Substitutions in an antibody Fv modelled against a Kitasatospora response regulator

Target sequence: MPAERPLDQAGLTDRERQVLTHLALGLSNAEIARRLALAEATVKKHLTHAMRKTGQSDRLRAALYAVRHGLTG

Starting Fv, heavy and light variable domains: VH: QVQLLQGGAGLLKPSETLSLTCAVYGGSLSDYIWSWIRQPPGKGLEWIGEIYADGSIDYNPSLESRISISVDTSKNQVFLRVRFVTAADTAVYFCSGASKKSTNTLAPNIWGQGTMVTVSS VL: DIVMTQSPLSLPVTPGEPASISCRSSQSLVDYEGDNLLVWYLQKPGQAPHLLIYLASNRYSGVPGRFSGSGSGTDFTLKISRVEVEDVGVYYCMQDFGVPITFGQGTKLEIK

Predicted starting complex, target first:
Amino acid sequence: MPAERPLDQAGLTDRERQVLTHLALGLSNAEIARRLALAEATVKKHLTHAMRKTGQSDRLRAALYAVRHGLTG
Amino acid sequence: QVQLLQGGAGLLKPSETLSLTCAVYGGSLSDYIWSWIRQPPGKGLEWIGEIYADGSIDYNPSLESRISISVDTSKNQVFLRVRFVTAADTAVYFCSGASKKSTNTLAPNIWGQGTMVTVSS
Amino acid sequence: DIVMTQSPLSLPVTPGEPASISCRSSQSLVDYEGDNLLVWYLQKPGQAPHLLIYLASNRYSGVPGRFSGSGSGTDFTLKISRVEVEDVGVYYCMQDFGVPITFGQGTKLEIK
């Protein structure tokens, strides 16, 4: 398990941070897409890249990352 | 049918700023994710970065300190700037778009014609 | 960075014969939903690249049926069942799993 990247060193875009924030609320990609006025495929792309940037291997771990780093809304 | 028309200066001296434009015809900027990709003569493709309609941007980390990508929705244009160019920046520069209407993939499916940029040695 | 390695780099073929191009990634391209984020492009001489295959195996609209993609994880293959003269050019694989987005070195297909 690689070391978790600090939020300020992960290189997240503003939109990637927004997606993670909504993920931490337990929202599905479809729900996030509606909230952000994005296509669902676009949400998936943001999340996939955010997970790689933060070193998180799955959706649950990405949500927990967001909570630990204060990306809850 | 969406078409991309590229413009901008093609011959530069070292240390100058490269400025390229990509004009979008037959479609809206908001329907696509826009990318810049470059190809040095006789070499492969290098991704520079991508920009979403909402202004969020992801840059190639190797170039990030020198580049900016932006859009002008009123002109339906996408821009690339590369500061402090050197001979290593000599390449054909492409803009490309990945359709947001294609729900299964966001791979670029429309490409501009390319702009040859030469930085003198 | 995810390194994309293609083989062969040069592929001379006779029209009518099959061709096969390999692309290997330095890490798995399978995303959290099980999709392989691997794309194939063809760049014909003097042109911009154009999309052939997305998600490793899906032909893009208008791409002839002689093109097919397969593979998963780290090993991917593009096949042309019967090469035509119009297929000459450089083939690139691309990954969209992680930033920076990266391409293979290219495979130059040419008529011998």

The target was a Kitasatospora response regulator containing a CheY receiver, and the sequence above may be just one domain of it. The site was mostly helical and rich in basic residues. In the starting model, the light chain met target K44, H49 and R52, the heavy chain met R15, T42 and H46, and both reached K45 and K53. Antibody numbering is sequential along each chain.

All structures and effects described here were computed from predicted complexes, not measured. Each design was compared with the parent, meaning the best design up to that point.

Light Q27E, placed in the starting design, was predicted to favor binding. The glutamine in CDR-L1 had hydrogen-bonded to target R52, and the glutamate formed a salt bridge with it. The two side chains are nearly the same shape, so the added charge was the likely benefit. This design became the parent.

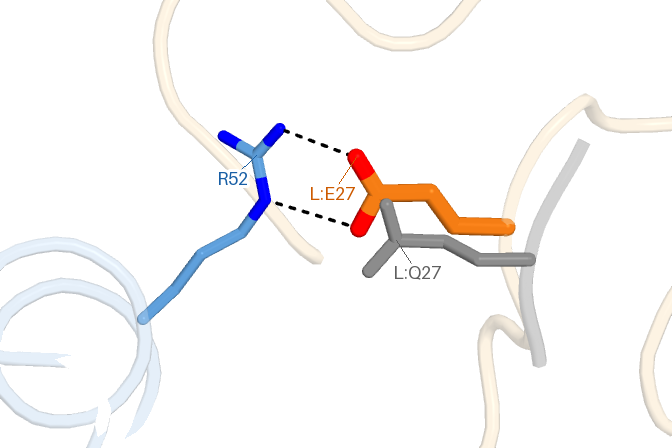
Light Q27E beside target R52, with the old side chain gray, the new one orange and target residues blue. Dashes in these pictures mark polar contacts in a single prediction; the text counts only contacts that most of the models share.

The model estimated that light D35P greatly diminished binding. This CDR-L1 aspartate had formed a salt bridge with target K44, whereas proline made no lasting contact. Proline also restricts the backbone, so the cost may have included a strained loop as well as the lost charge.

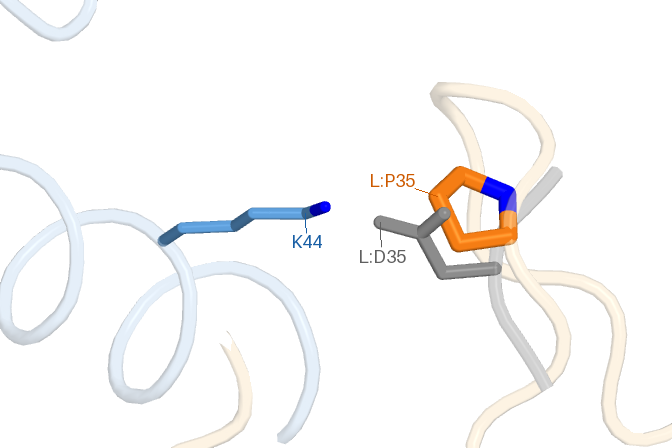
Light D35P with target K44.

With heavy K100I and light E27Q introduced together, the predicted verdict was impairment. Heavy position 100, in CDR-H3, only grazed target A39 and T42 as either residue. The light reversion gave up the salt bridge to R52, which made it the likelier culprit, although the two were not separated here.

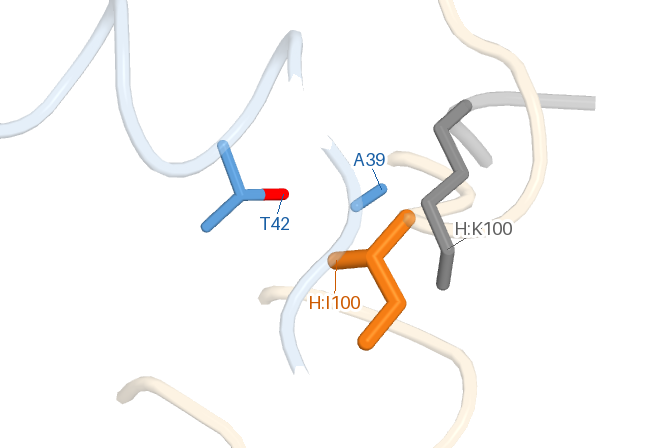
Heavy K100I with target A39 and T42.

Heavy D58L appeared unfavorable to binding in the prediction. The CDR-H2 aspartate had rested against target T13 and paired with K53, despite lying near the like charge of E16. Leucine only brushed the surface, and light D96 lost its hydrogen bonds to target H49. Relief from E16 evidently did not repay these losses.

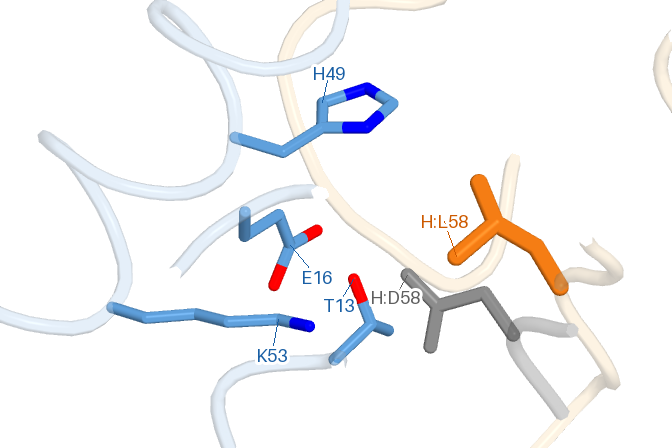
Heavy D58L among target T13, E16, H49 and K53.

The more conservative heavy D58N was also estimated to weaken binding. Asparagine still reached target K53, but through a hydrogen bond instead of a salt bridge, and it no longer lay against T13. Taken with the leucine, this suggested that the position benefited from the charge itself.

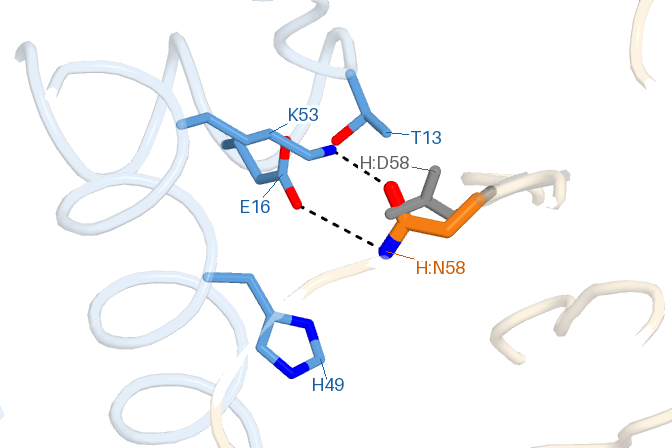
Heavy D58N among target T13, E16, H49 and K53.

For light D96N, the computed result was poorer binding. This CDR-L3 aspartate had formed a salt bridge with target K45 and hydrogen bonds with H49; asparagine made only a backbone hydrogen bond with K45. The pose shifted, bringing new heavy-chain contacts with target R15, A37 and L38, but parting heavy E50 from K45 and heavy Y52 from H46. The aspartate probably helped to hold the whole Fv in register.

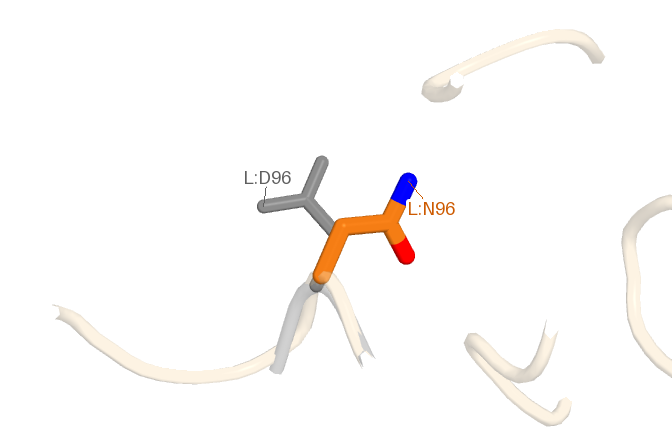
Light D96N, with the old binder laid onto the new pose and no target residue near enough to draw.

Heavy I33T and heavy D54H, placed together in the parent, were predicted to disfavor binding. In CDR-H1, threonine lost the isoleucine's contact with target K45. In CDR-H2, histidine lay against R15 and L38, but replaced the salt bridge to R15 with a hydrogen bond. Either change could have been responsible.

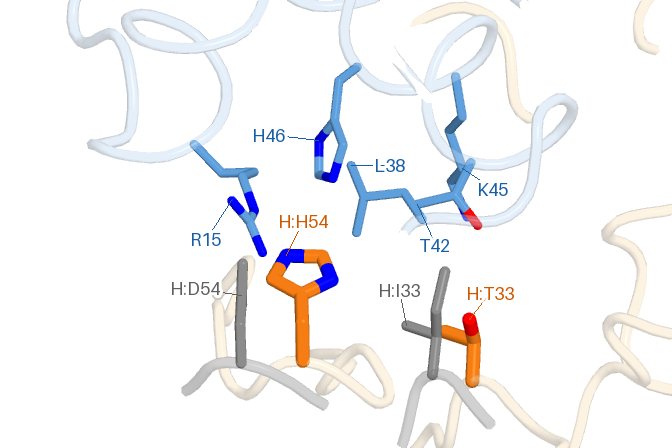
Heavy D54H and I33T with target R15, L38, T42, K45 and H46.

The model estimated that heavy K100I combined with light F97L boosted binding. Heavy I100 again only skimmed target A39 and T42. In CDR-L3, the phenylalanine had leaned on T48 and R52, and leucine touched them more lightly. Heavy Y52 gained contact with target K45 and heavy D54 with L38, while light V99 lost a backbone hydrogen bond to R52. Removing a lysine near a basic surface may have helped, as may a smaller side chain at light 97, but neither was tested alone. Both were carried into the new parent.

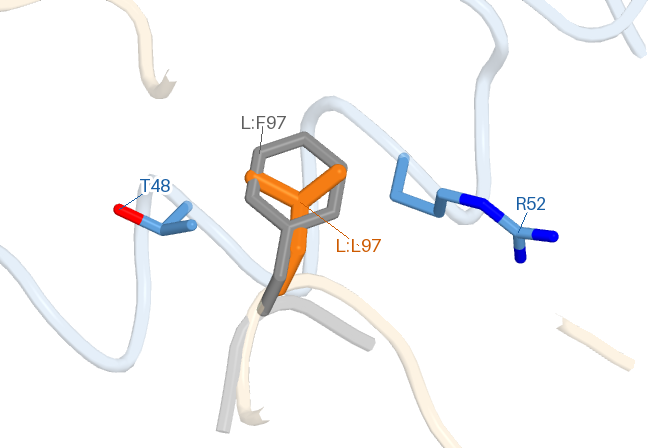
Light F97L with target T48 and R52.

When light L37T was introduced, predicted binding declined. The CDR-L1 leucine had been only marginally in touch with target T48, and threonine made no consistent contact. So small a difference at the interface does not explain the result.

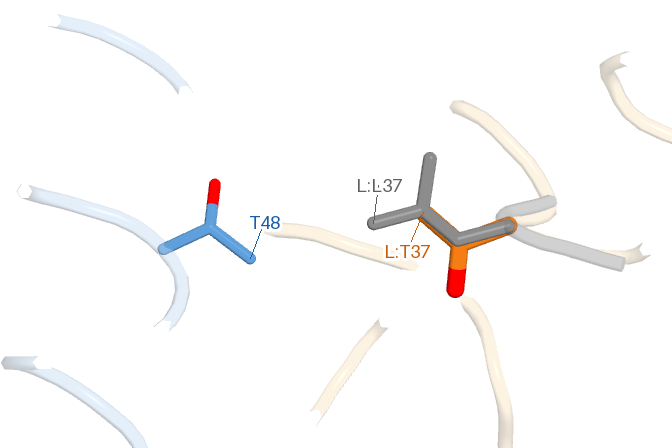
Light L37T near target T48.

Heavy L106Q seemed, in the model, to work against binding. The CDR-H3 leucine had packed against target A41 and K45, whereas glutamine merely approached K44. An alanine and the aliphatic stem of a lysine offer a small nonpolar patch, which presumably suited leucine better than an amide.

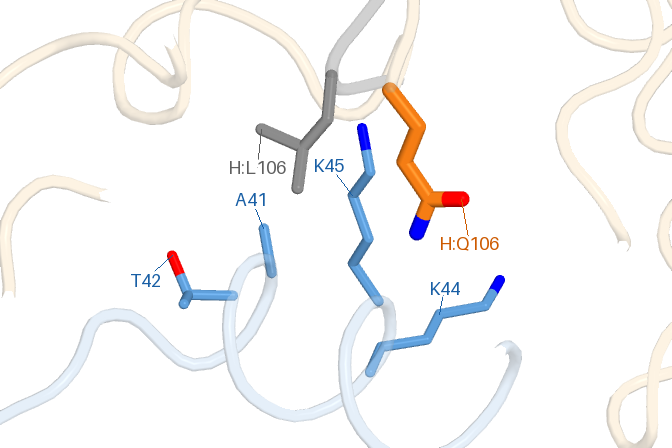
Heavy L106Q with target A41, T42, K44 and K45.

Light V99P was estimated to reduce binding. Proline retained the valine's packing against target H49 and K53, and light L97 even settled onto R52, although heavy D58 left T13. These contacts offer no clear explanation; proline may have constrained CDR-L3 awkwardly.

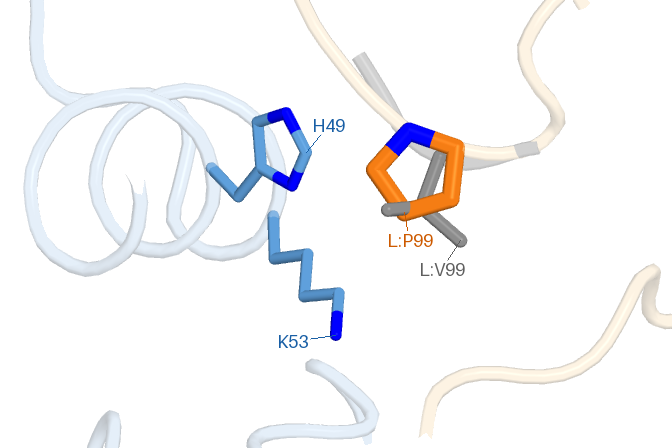
Light V99P with target H49 and K53.

With heavy Y52S, the predicted verdict was a loss of binding strength. The CDR-H2 tyrosine had spread across target T42, K45 and H46, and serine was too short to stay in contact with any of them. A new hydrogen bond from heavy S56 to the backbone of target R15 apparently could not replace the ring.

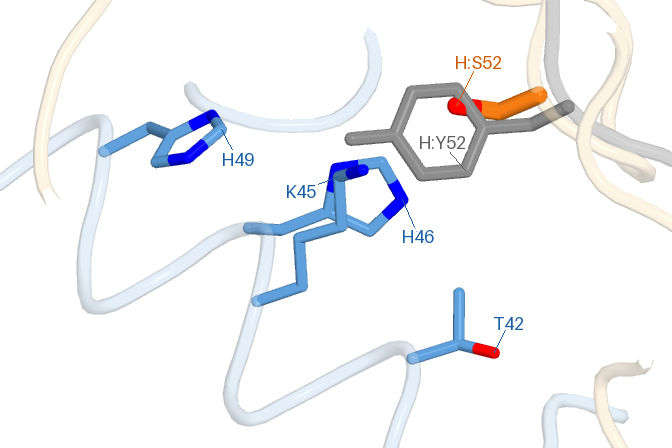
Heavy Y52S with target T42, K45, H46 and H49.

Light G98I was predicted to be strongly unfavorable to binding. The CDR-L3 glycine had made only glancing contact with target H49 and R52. Isoleucine packed against R52, but light I2 lost its own contact there, and heavy Y52 and D58 came away from target T42 and T13. A branched side chain probably crowded the interface or disturbed a turn that needed glycine.

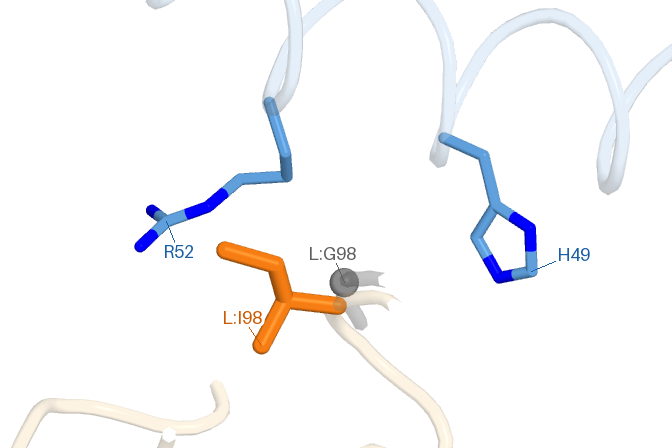
Light G98I with target H49 and R52.

Heavy D58N, retested in the current parent, was again estimated to diminish binding. The salt bridge to target K53 once more became a hydrogen bond. This time heavy E50 also lost its pairing with K45, and light D96 its hydrogen bonds to H49. The same outcome in a different background strengthened the case for an acid here.

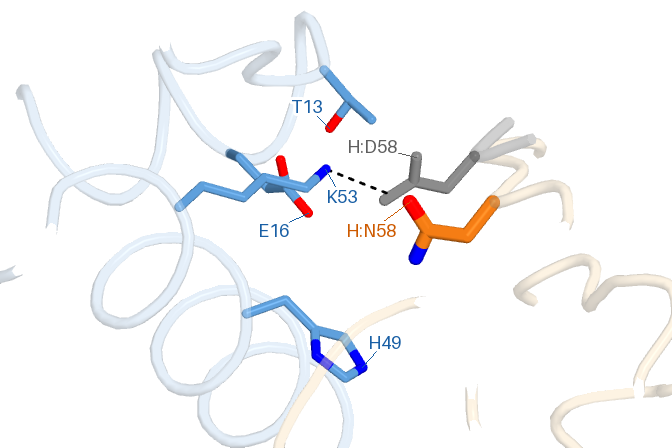
Heavy D58N in this parent, with target T13, E16, H49 and K53.

When heavy Y52T and heavy L106M were introduced together, the computed verdict was impairment. Threonine, like serine, lost the tyrosine's contacts with target T42, K45 and H46. Methionine stayed on K45 but left A41. The earlier serine result made the missing ring a plausible cause, though the methionine's share remained unknown.

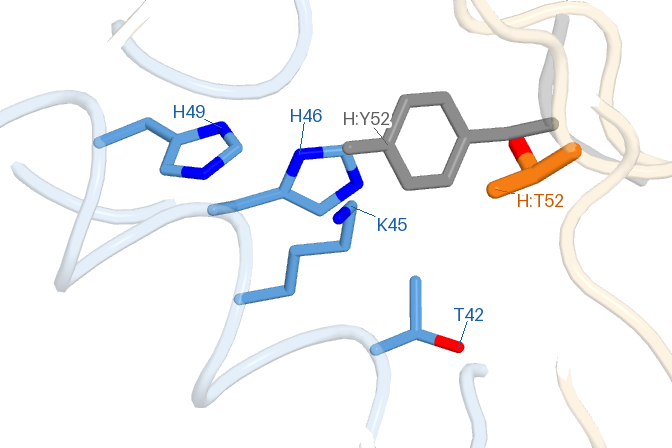
Heavy Y52T with target T42, K45, H46 and H49.

Heavy S56D, placed in the parent, appeared to favor binding in the prediction. The CDR-H2 serine had scarcely reached target R15 and H46. Aspartate packed against both and against T13, and it hydrogen-bonded to T13 and the backbone of R15. No salt bridge appeared, so the gain probably came from a longer side chain reaching hydrogen-bond donors. This design became the parent.

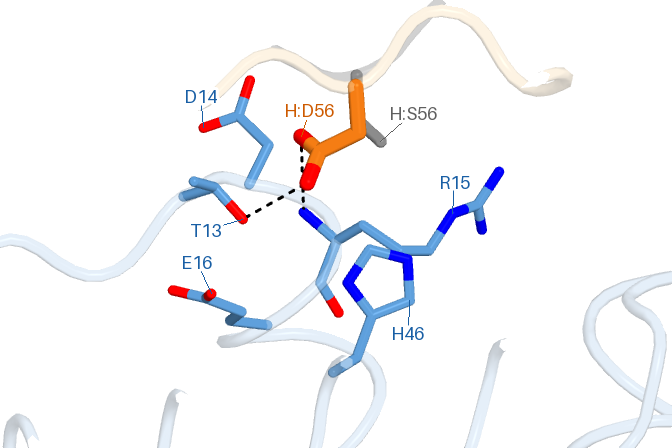
Heavy S56D with target T13, D14, R15, E16 and H46.

The model estimated that heavy I57T lowered binding. Both side chains had minimal contact with target T13, but their CDR-H2 neighbors changed. Heavy D56 gained a hydrogen bond to the backbone of target D14 while nearing its negative charge, heavy D54 stopped packing against R15 and L38, and heavy Y52 left K45. The isoleucine may have acted indirectly, by positioning the loop.

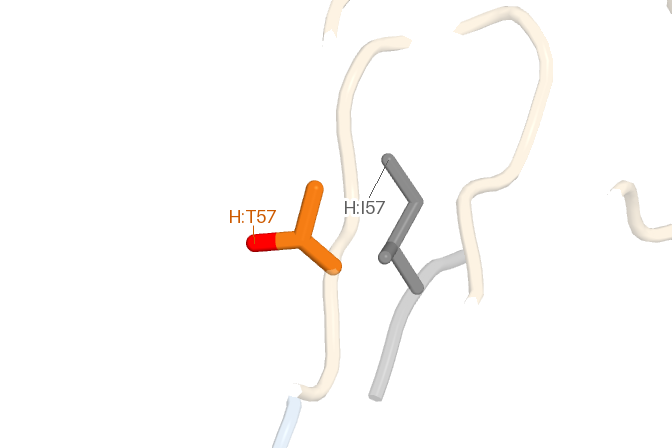
Heavy I57T, with no target residue close enough to be drawn.

For light Y32S, the predicted outcome was weaker binding. The CDR-L1 tyrosine had hydrogen-bonded to target N29 and lain against K44, L47 and M51. Serine kept only the contact with M51. It seemingly lacked both the ring to cover this nonpolar patch and the length to bring its hydroxyl to N29.

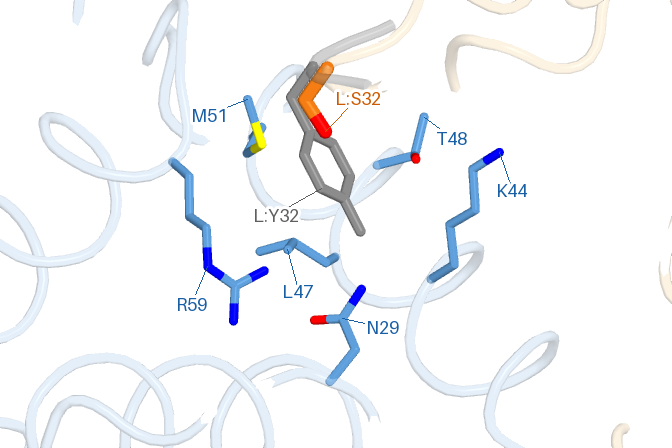
Light Y32S with target N29, K44, L47, T48, M51 and R59.

The best design overall carried light Q27E and F97L with heavy S56D and K100I. It was predicted to bind far better than the start, and its interface was modelled with confidence.

Final sequence: VH: QVQLLQGGAGLLKPSETLSLTCAVYGGSLSDYIWSWIRQPPGKGLEWIGEIYADGDIDYNPSLESRISISVDTSKNQVFLRVRFVTAADTAVYFCSGASIKSTNTLAPNIWGQGTMVTVSS VL: DIVMTQSPLSLPVTPGEPASISCRSSESLVDYEGDNLLVWYLQKPGQAPHLLIYLASNRYSGVPGRFSGSGSGTDFTLKISRVEVEDVGVYYCMQDLGVPITFGQGTKLEIK

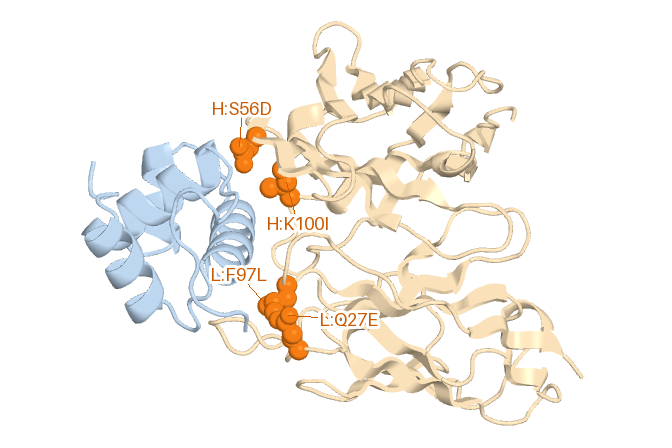
The final complex, with the target pale blue, the binder pale orange and side chains that differ from the start shown as orange spheres.

Against this target, the predictions favored acidic side chains facing the basic residues: light E27 at R52, light D35 at K44, light D96 at K45 and heavy D58 at K53. Even the corresponding amides fared worse at light 27, light 96 and heavy 58. Heavy D56 suited the hydrogen-bond donors around T13 and R15. Light D31 and E33 at K44, heavy E50 at K45 and heavy D54 at R15 fitted the same acidic pattern, though none was changed on its own.

Between the charges, the predictions favored large side chains: tyrosine at heavy 52 over T42, K45 and H46, tyrosine at light 32 over L47 and M51, and leucine at heavy 106 against A41. Light L97 and heavy I100 were supported only as a pair. The changes to avoid were neutralizing the paired acids, shrinking the tyrosines, putting proline at light 35 or 99, adding bulk at light G98, and replacing light L37 or heavy I57 with threonine, however little those residues touched the target.